# Design review: a helical minibinder against ribosomal protein eL27

The target is eL27, a protein of the eukaryotic large ribosomal subunit. Its site combines short helices, strands and loops with the C-terminal tail, presenting both hydrophobic and basic side chains.

Target sequence: MSSRTTRESRETSLRPQISGRGHGQINKMGKIMRPNKVVLILSGKYAGRKAVIVKNNDEGTPDKQYGHALVAGIDRYPRKVTRKMGKKKITKHNKIKPFLKVYNYNHLMPTRYMVEIQFDKSVVNKETWKDPAKRRKSRREVKAKFEERYKTRKNPWFFQKLRF

Starting binder, a three-helix design of 75 residues: SPEAWELLRQVLKAFRQARNVAEIPEGEDRAWQIWDRMIADMEQAQDAGQDSLETKKAILQEALRKLRDLYAELQ

Folding the sequences together gives this model.
């Protein structure tokens, strides 16, 4: 048909379906697990916690032939902050205890929510999980990013534990 | 609540089954919509202070029913 999609109904800059990444609207149904997606943990120590996907592998890797994902999640949630609190109490309530873990997709429940946090990939990745010193550094990065998000009151649903 | 967690696992299984038989985008989108609505309903109940075990079970059971009906329709 016309090569450049003629005209491209102009205002299509809001719908880059023809070029660009190609996954937007259509693959929402087929590819649920993607970076920045918020998921619920279904098993293990962190069952019931919310997490965000850092990196996913839909088809697996040579050593894992199933879908899995590295997630950054919240182990201990921040507490509510009121206007009456002093600075010391506000600082205490804003603290978040994160975790990083790789899960089989079978242990993750996807949600409609996204949290757009850019982690330093040289610090937050699967390779750092194996080294205690690197693991502490990656947890510090995740903690800083989560706390920054909470202090600006972004993504409130993510920072509230959903109780089943 | 162990009961709610078991229902959630059943919902996840039904969701995957419906997606596995959906060969066209409309079928997968319907499964996703049921899933999204379930999560939204749980959130709304919790935010309104109406998240009793009975309410949570009802939400999960309805999603499970819808996903199983979808599966039967798609095969």
């Amino acid at each position: 048909m016309s090569s450049r999609t003629t005209r491209e109904s102009r205002e299509t800059s809001l719908r880059p379906q023809i070029s660009g990444r190609g996954h937007g609207q259509i693959n929402k149904m087929g590819k649920i697990m993607r970076p920045n997606k918020v998921v619920l943990i279904l098993s293990g120590k962190y069952a019931g916690r919310k997490a965000v996907i850092v990196k996913n592998n839909d088809e697996g890797t040579p050593d894992k032939q199933y879908g899995h994902a590295l997630v950054a999640g919240i182990d201990r949630y921040p507490r509510k902050v009121t206007r009456k609190m002093g600075k010391k109490k506000i600082t205490k309530h804003n603290k978040i205890k994160p975790f990083l873990k790789v899960y089989n997709y079978n242990h993750l429940m996807p949600t409609r929510y996204m949290v757009e946090i850019q982690f330093d990939k040289s610090v937050v990745n699967k390779e750092t999980w194996k080294d205690p010193a690197k693991r502490r550094k990656s947890r510090r990065e995740v903690k800083a990013k989560f706390e920054e998000r909470y202090k600006t009151r972004k993504n409130p649903w993510f920072f509230q534990k959903l109780r089943f | 609540s162990p009961e709610a967690w078991e229902l959630l696992r059943q919902v996840l299984k039904a969701f995957r089954q419906a997606r596995n038989v959906a060969e066209i985008p409309e079928g997968e989108d319907r499964a996703w919509q049921i899933w999204d609505r379930m999560i939204a309903d749980m959130e709304q109940a919790q935010d309104a202070g109406q998240d009793s075990l009975e309410t949570k079970k009802a939400i999960l059971q309805e999603a499970l029913r819808k996903l199983r009906d979808l599966y039967a329709e798609l095969q």

Nothing was measured in a binding experiment; all structures and outcomes here are computational predictions. Each trial mutated the binder and was compared with the parent sequence, meaning the best design up to that point.

## 1. S1I, D36W, E43L and K56F

Together, S1I, D36W, E43L and K56F weakened the modelled interaction. The parent's S1, E43 and K56 had hydrogen-bonded to target F164, Y113 and R163 respectively, while D36 lay against target R112. The variant could not be placed reliably, and no mutation could be blamed individually.

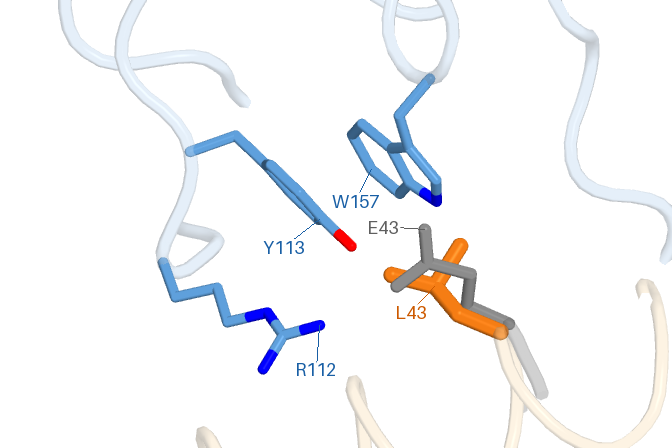
E43L laid onto the parent's pose, with the old side chain gray, the new one orange and target R112, Y113 and W157 blue. Dashes in these pictures mark polar contacts in a single prediction; the text goes by what most predictions agree on, which may be fewer bonds.

## 2. S1V, A4V, W32N and M42W

The combination of S1V, A4V, W32N and M42W was predicted to diminish binding. Binder W32 had covered target P110 and T111, and the other three residues had met target F164. Lost aromatic packing or crowding at the tail could be responsible, but no dependable pose emerged.

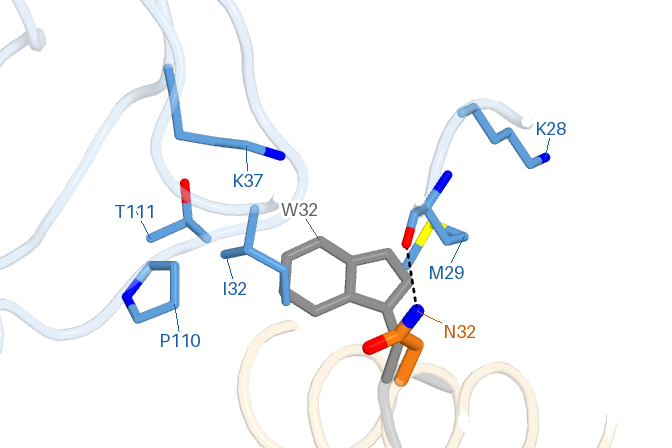
W32N with target M29, I32, P110 and T111.

## 3. W35Y

W35Y, in helix 2, left predicted binding about the same and was not kept. Tyrosine reproduced tryptophan's packing against target M109 and its hydrogen bond to the target P110 backbone.

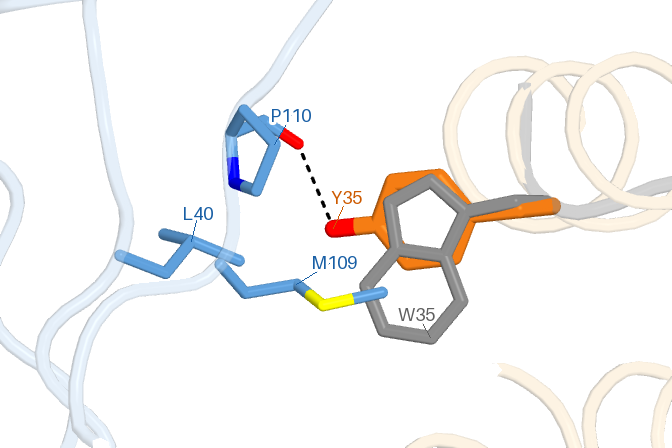
W35Y in the variant's pose, with target L40, M109 and P110.

## 4. E43Q

With E43Q the modelled interaction got stronger, and the mutation entered the parent sequence. This helix 2 residue left target Y113 and hydrogen-bonded to target W157, against which it still rested. A neutral amide may suit that aromatic neighbourhood better than a charged carboxylate.

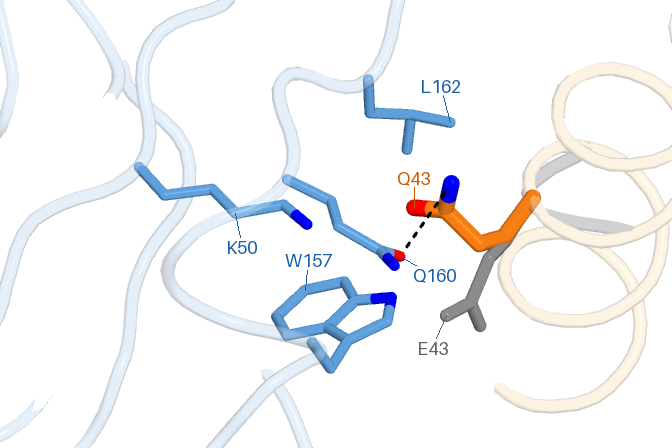
E43Q in the variant's pose, with target K50, W157, Q160 and L162.

## 5. Q43N

Q43N was predicted to diminish binding sharply, and the binder's placement became uncertain. Asparagine keeps the amide but is one methylene shorter, so reaching target W157 probably depended on glutamine's length.

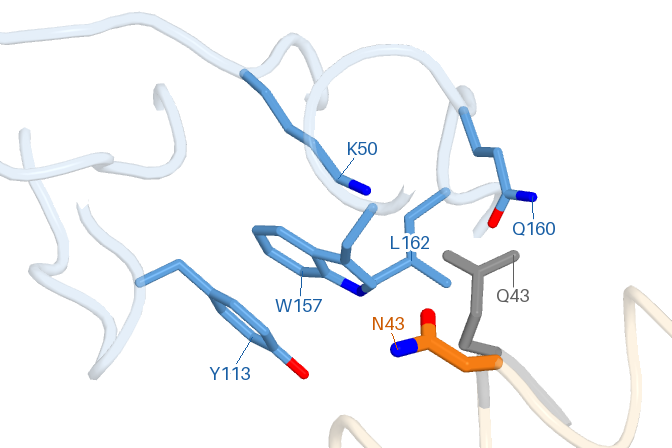
Q43N laid onto the parent's pose, with target Y113, W157 and L162.

## 6. D47S

D47S made little difference to predicted binding and was set aside. Its helix 2 position lost a glancing contact with target Q160, which suggests that contact mattered little. The binder shifted, bringing its W32 against target T111 and R112.

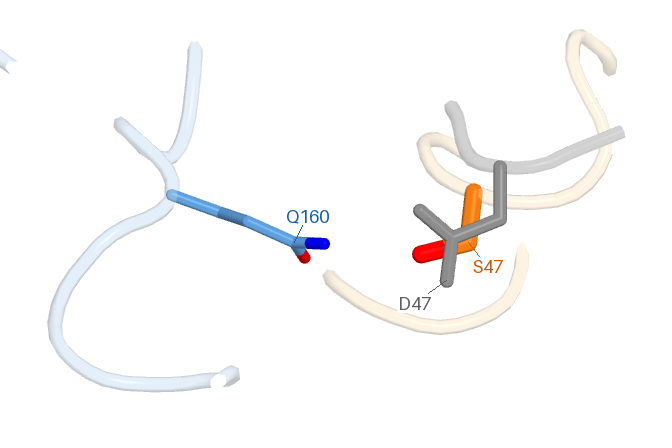
D47S with target Q160.

## 7. K56L

The modelled interaction weakened with K56L. From helix 3, the lysine had leaned on target F164, whereas the variant had no trustworthy pose. Because F164 ends the target chain, a long, positive side chain may complement both its ring and its terminal carboxylate.

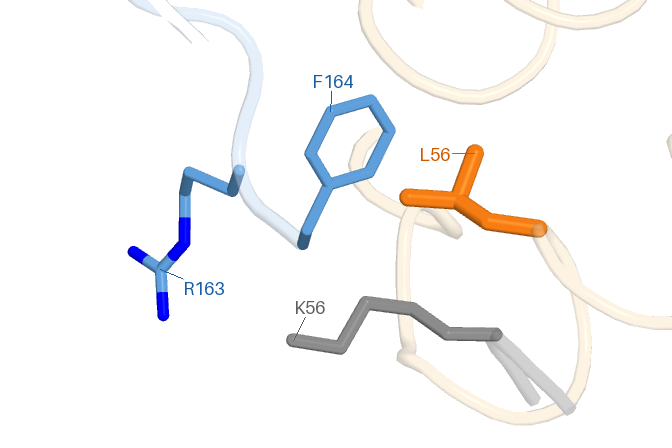
K56L with target R163 and F164.

## 8. W35A

W35A was predicted to boost binding and was carried forward. Tryptophan had pressed against target L40 and M109, while alanine only grazed M109. The binder repositioned, losing some helix 1 contacts but setting L8 against target L42, and L12 against target N106 and L108. Since tyrosine had changed little, either large ring may have prevented this fit.

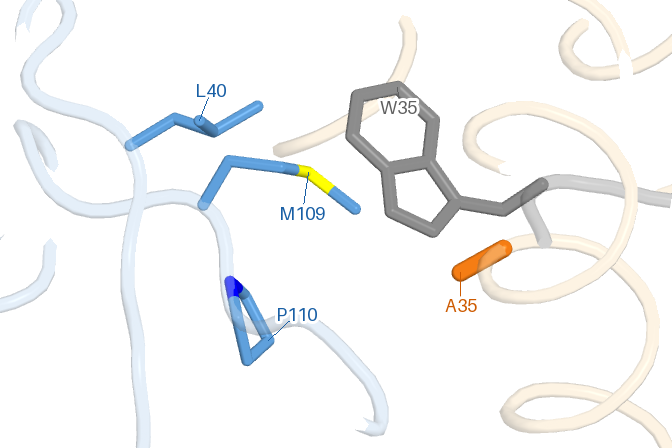
W35A with target L40, M109 and P110.

## 9. W5M

W5M, in helix 1, made the modelled interaction much stronger and joined the parent sequence. Methionine touched the same target residues as tryptophan: L42, A47, G48 and F164. Binder R9 also reached target L42, while binder R19 lost a backbone hydrogen bond to target K28. A slimmer side chain may fit better, though the contacts hardly explain so large a gain.

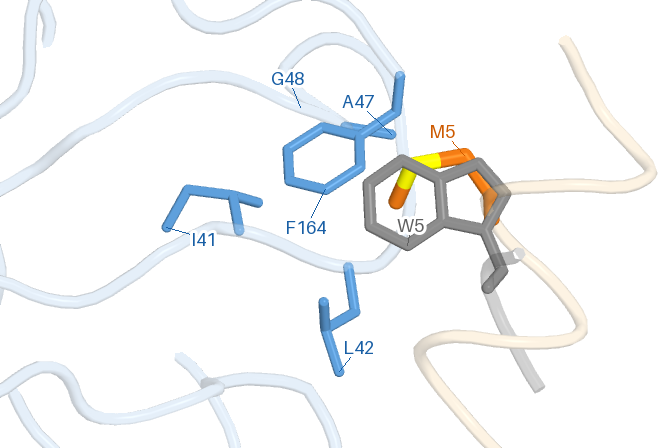
W5M with target L42, A47, G48 and F164.

## 10. I39S

Predicted binding fell steeply with I39S. The helix 2 isoleucine had sat against target T111, but serine merely brushed T111 and W157. The pose moved, and binder M5 and R9 lost target L42, suggesting that hydrophobic bulk here helped seat the whole binder.

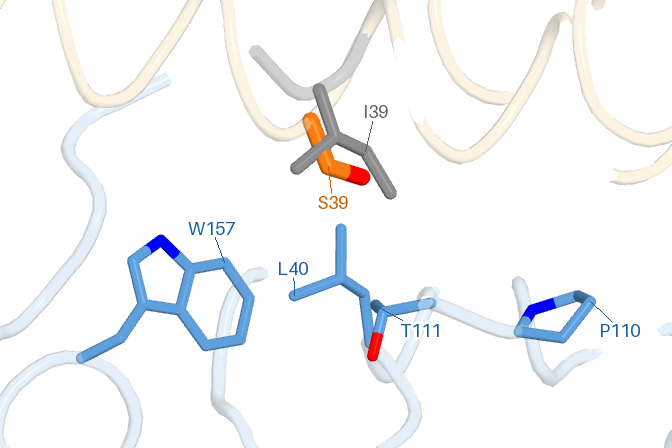
I39S with target L40, P110, T111 and W157.

## 11. R19H

R19H left the modelled interaction essentially unchanged, so arginine stayed. Either residue rested on target I32 from late in helix 1. Binder E28 gained a salt bridge to target K31, while binder L8 lost target M109.

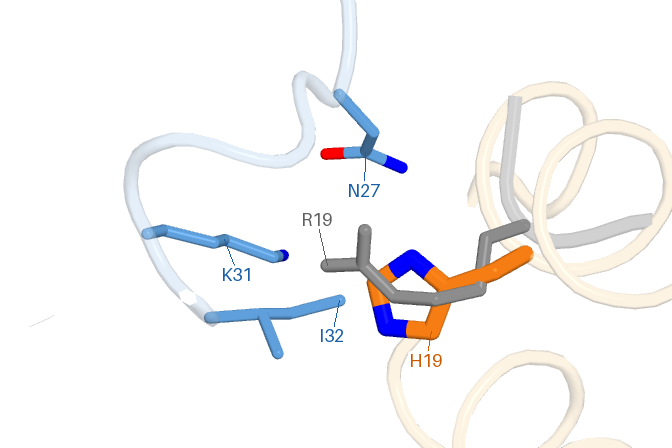
R19H in the variant's pose, with target N27, K31 and I32.

## 12. A4I

A4I had no clear effect on predicted binding and was dropped. The larger helix 1 residue still met target F164, but the binder shifted and its S1 lost the backbone hydrogen bond to that residue. Any extra packing may have been offset by this loss.

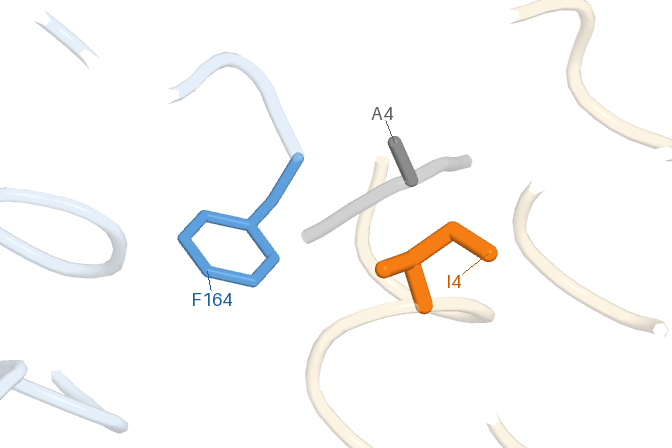
A4I with target F164.

## 13. L8Y

After L8Y the modelled interaction was about as strong, and the parent sequence stood. Tyrosine kept target F164 but exchanged target L42 and M109 for G48 and L162. In the shifted pose, binder F15 picked up that released pair and binder M5 lost much of its packing, apparently an even trade along helix 1.

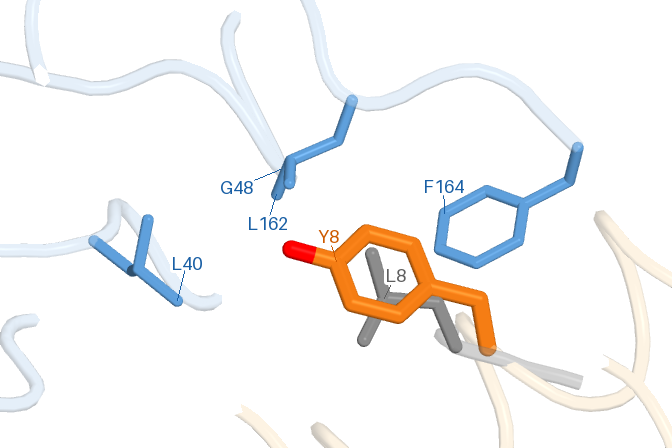
L8Y in the variant's pose, with target L40, G48, L162 and F164.

## 14. M5I

Predicted binding held steady with M5I, which was not adopted. Isoleucine retained target A47 and F164 but lost L42 and G48. Methionine's advantage over tryptophan therefore probably owed more to shedding the bulky ring than to any unique contact.

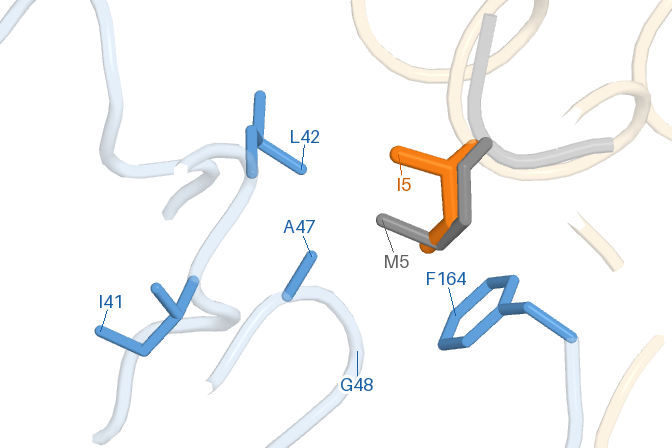
M5I with target L42, A47, G48 and F164.

## 15. F15N

F15N weakened the modelled interaction. The helix 1 phenylalanine had lain across target I32 and P110, whereas asparagine made no lasting contact. A short polar side chain seems poorly matched to this nonpolar patch.

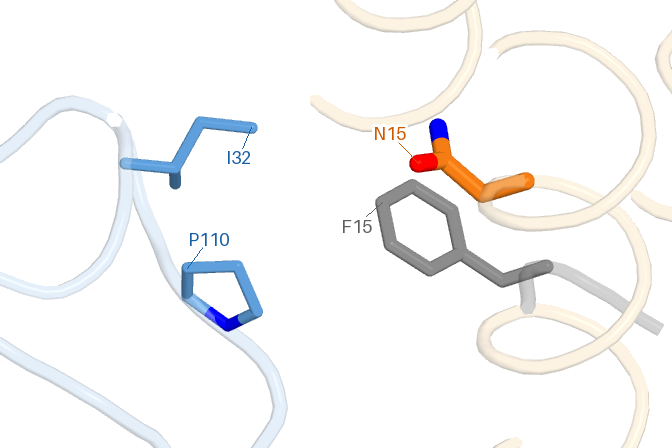
F15N with target I32 and P110.

## 16. R19Y

R19Y was predicted to boost binding and was retained. Tyrosine kept target I32, added packing against target K28 and formed a backbone hydrogen bond with it. Binder E28 gained salt bridges to target K28 and K31. The broad ring may support the K28 side chain better than arginine or the smaller histidine did.

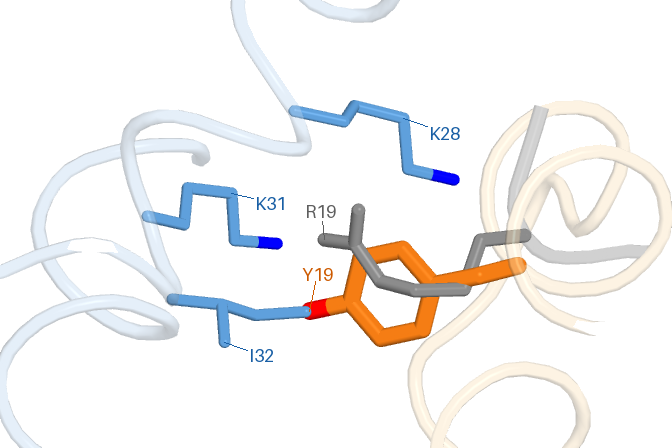
R19Y in the variant's pose, with target K28, K31 and I32.

## 17. L12A, D29E, K56R and D69E

Applied together, L12A, D29E, K56R and D69E strengthened the modelled interaction, and all were kept. In helix 1, A12 held target L42 and M109 but released N106 and L108. In helix 2, position 29 moved its salt bridge from target R10 to target R112. In helix 3, R56 stayed against target F164 without lysine's hydrogen bond to that backbone, and position 69 had no persistent contact before or after. The new salt bridge may have helped, but no mutation was tested alone.

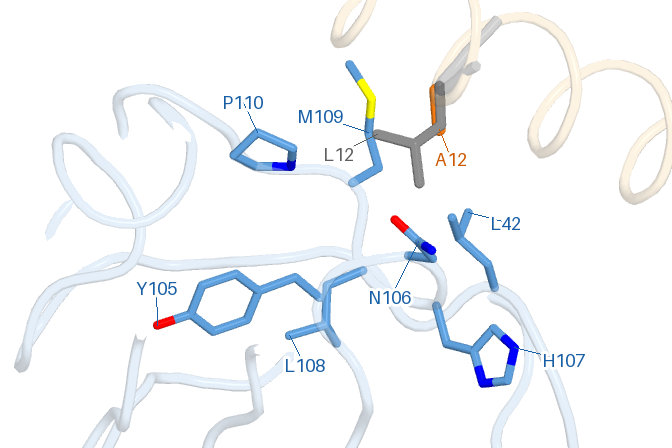
L12A with target L42, N106, L108 and M109.

## The resulting design and what the target favors

The best design came from trial 17 and was predicted to bind far more strongly than the start. It carried W5M, L12A, R19Y, D29E, W35A, E43Q, K56R and D69E, and its interface was modelled with confidence.

Final sequence: SPEAMELLRQVAKAFRQAYNVAEIPEGEERAWQIADRMIADMQQAQDAGQDSLETRKAILQEALRKLRELYAELQ

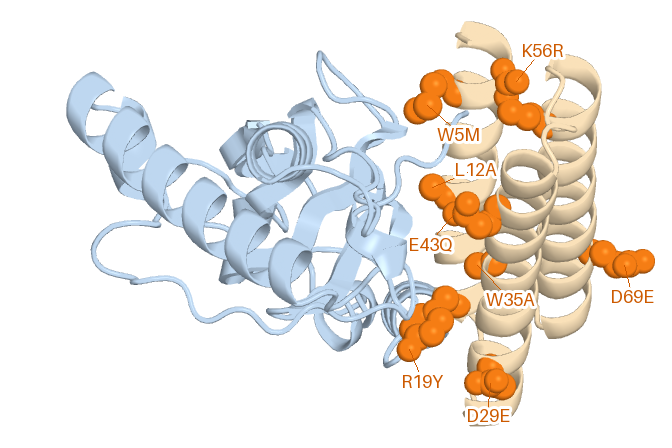
The final complex, with the target pale blue, the binder pale orange and side chains that differ from the start as orange spheres.

The predictions favor a binder that surrounds target F164 with nonpolar side chains, here from positions 4, 5, 8, 42 and 60, with lysine or arginine at 56. They prefer methionine or isoleucine at binder position 5 and alanine at 35. Binder F15 and I39 supply hydrophobic packing along target M109 to T111, and binder Q43 offers an amide long enough to reach target W157. At the other end of the site, they favor binder Y19 against target K28 and I32. Acidic binder residues 28, 29, 36 and 51 pair with target K28, R112 and R163, although their separate contributions were not established.

The predictions argue against tryptophan at binder position 5, large rings at 35, small polar residues at 15 or 39, a shortened amide at 43 and leucine at 56. Extra bulk at 4 or 8 brought no predicted benefit.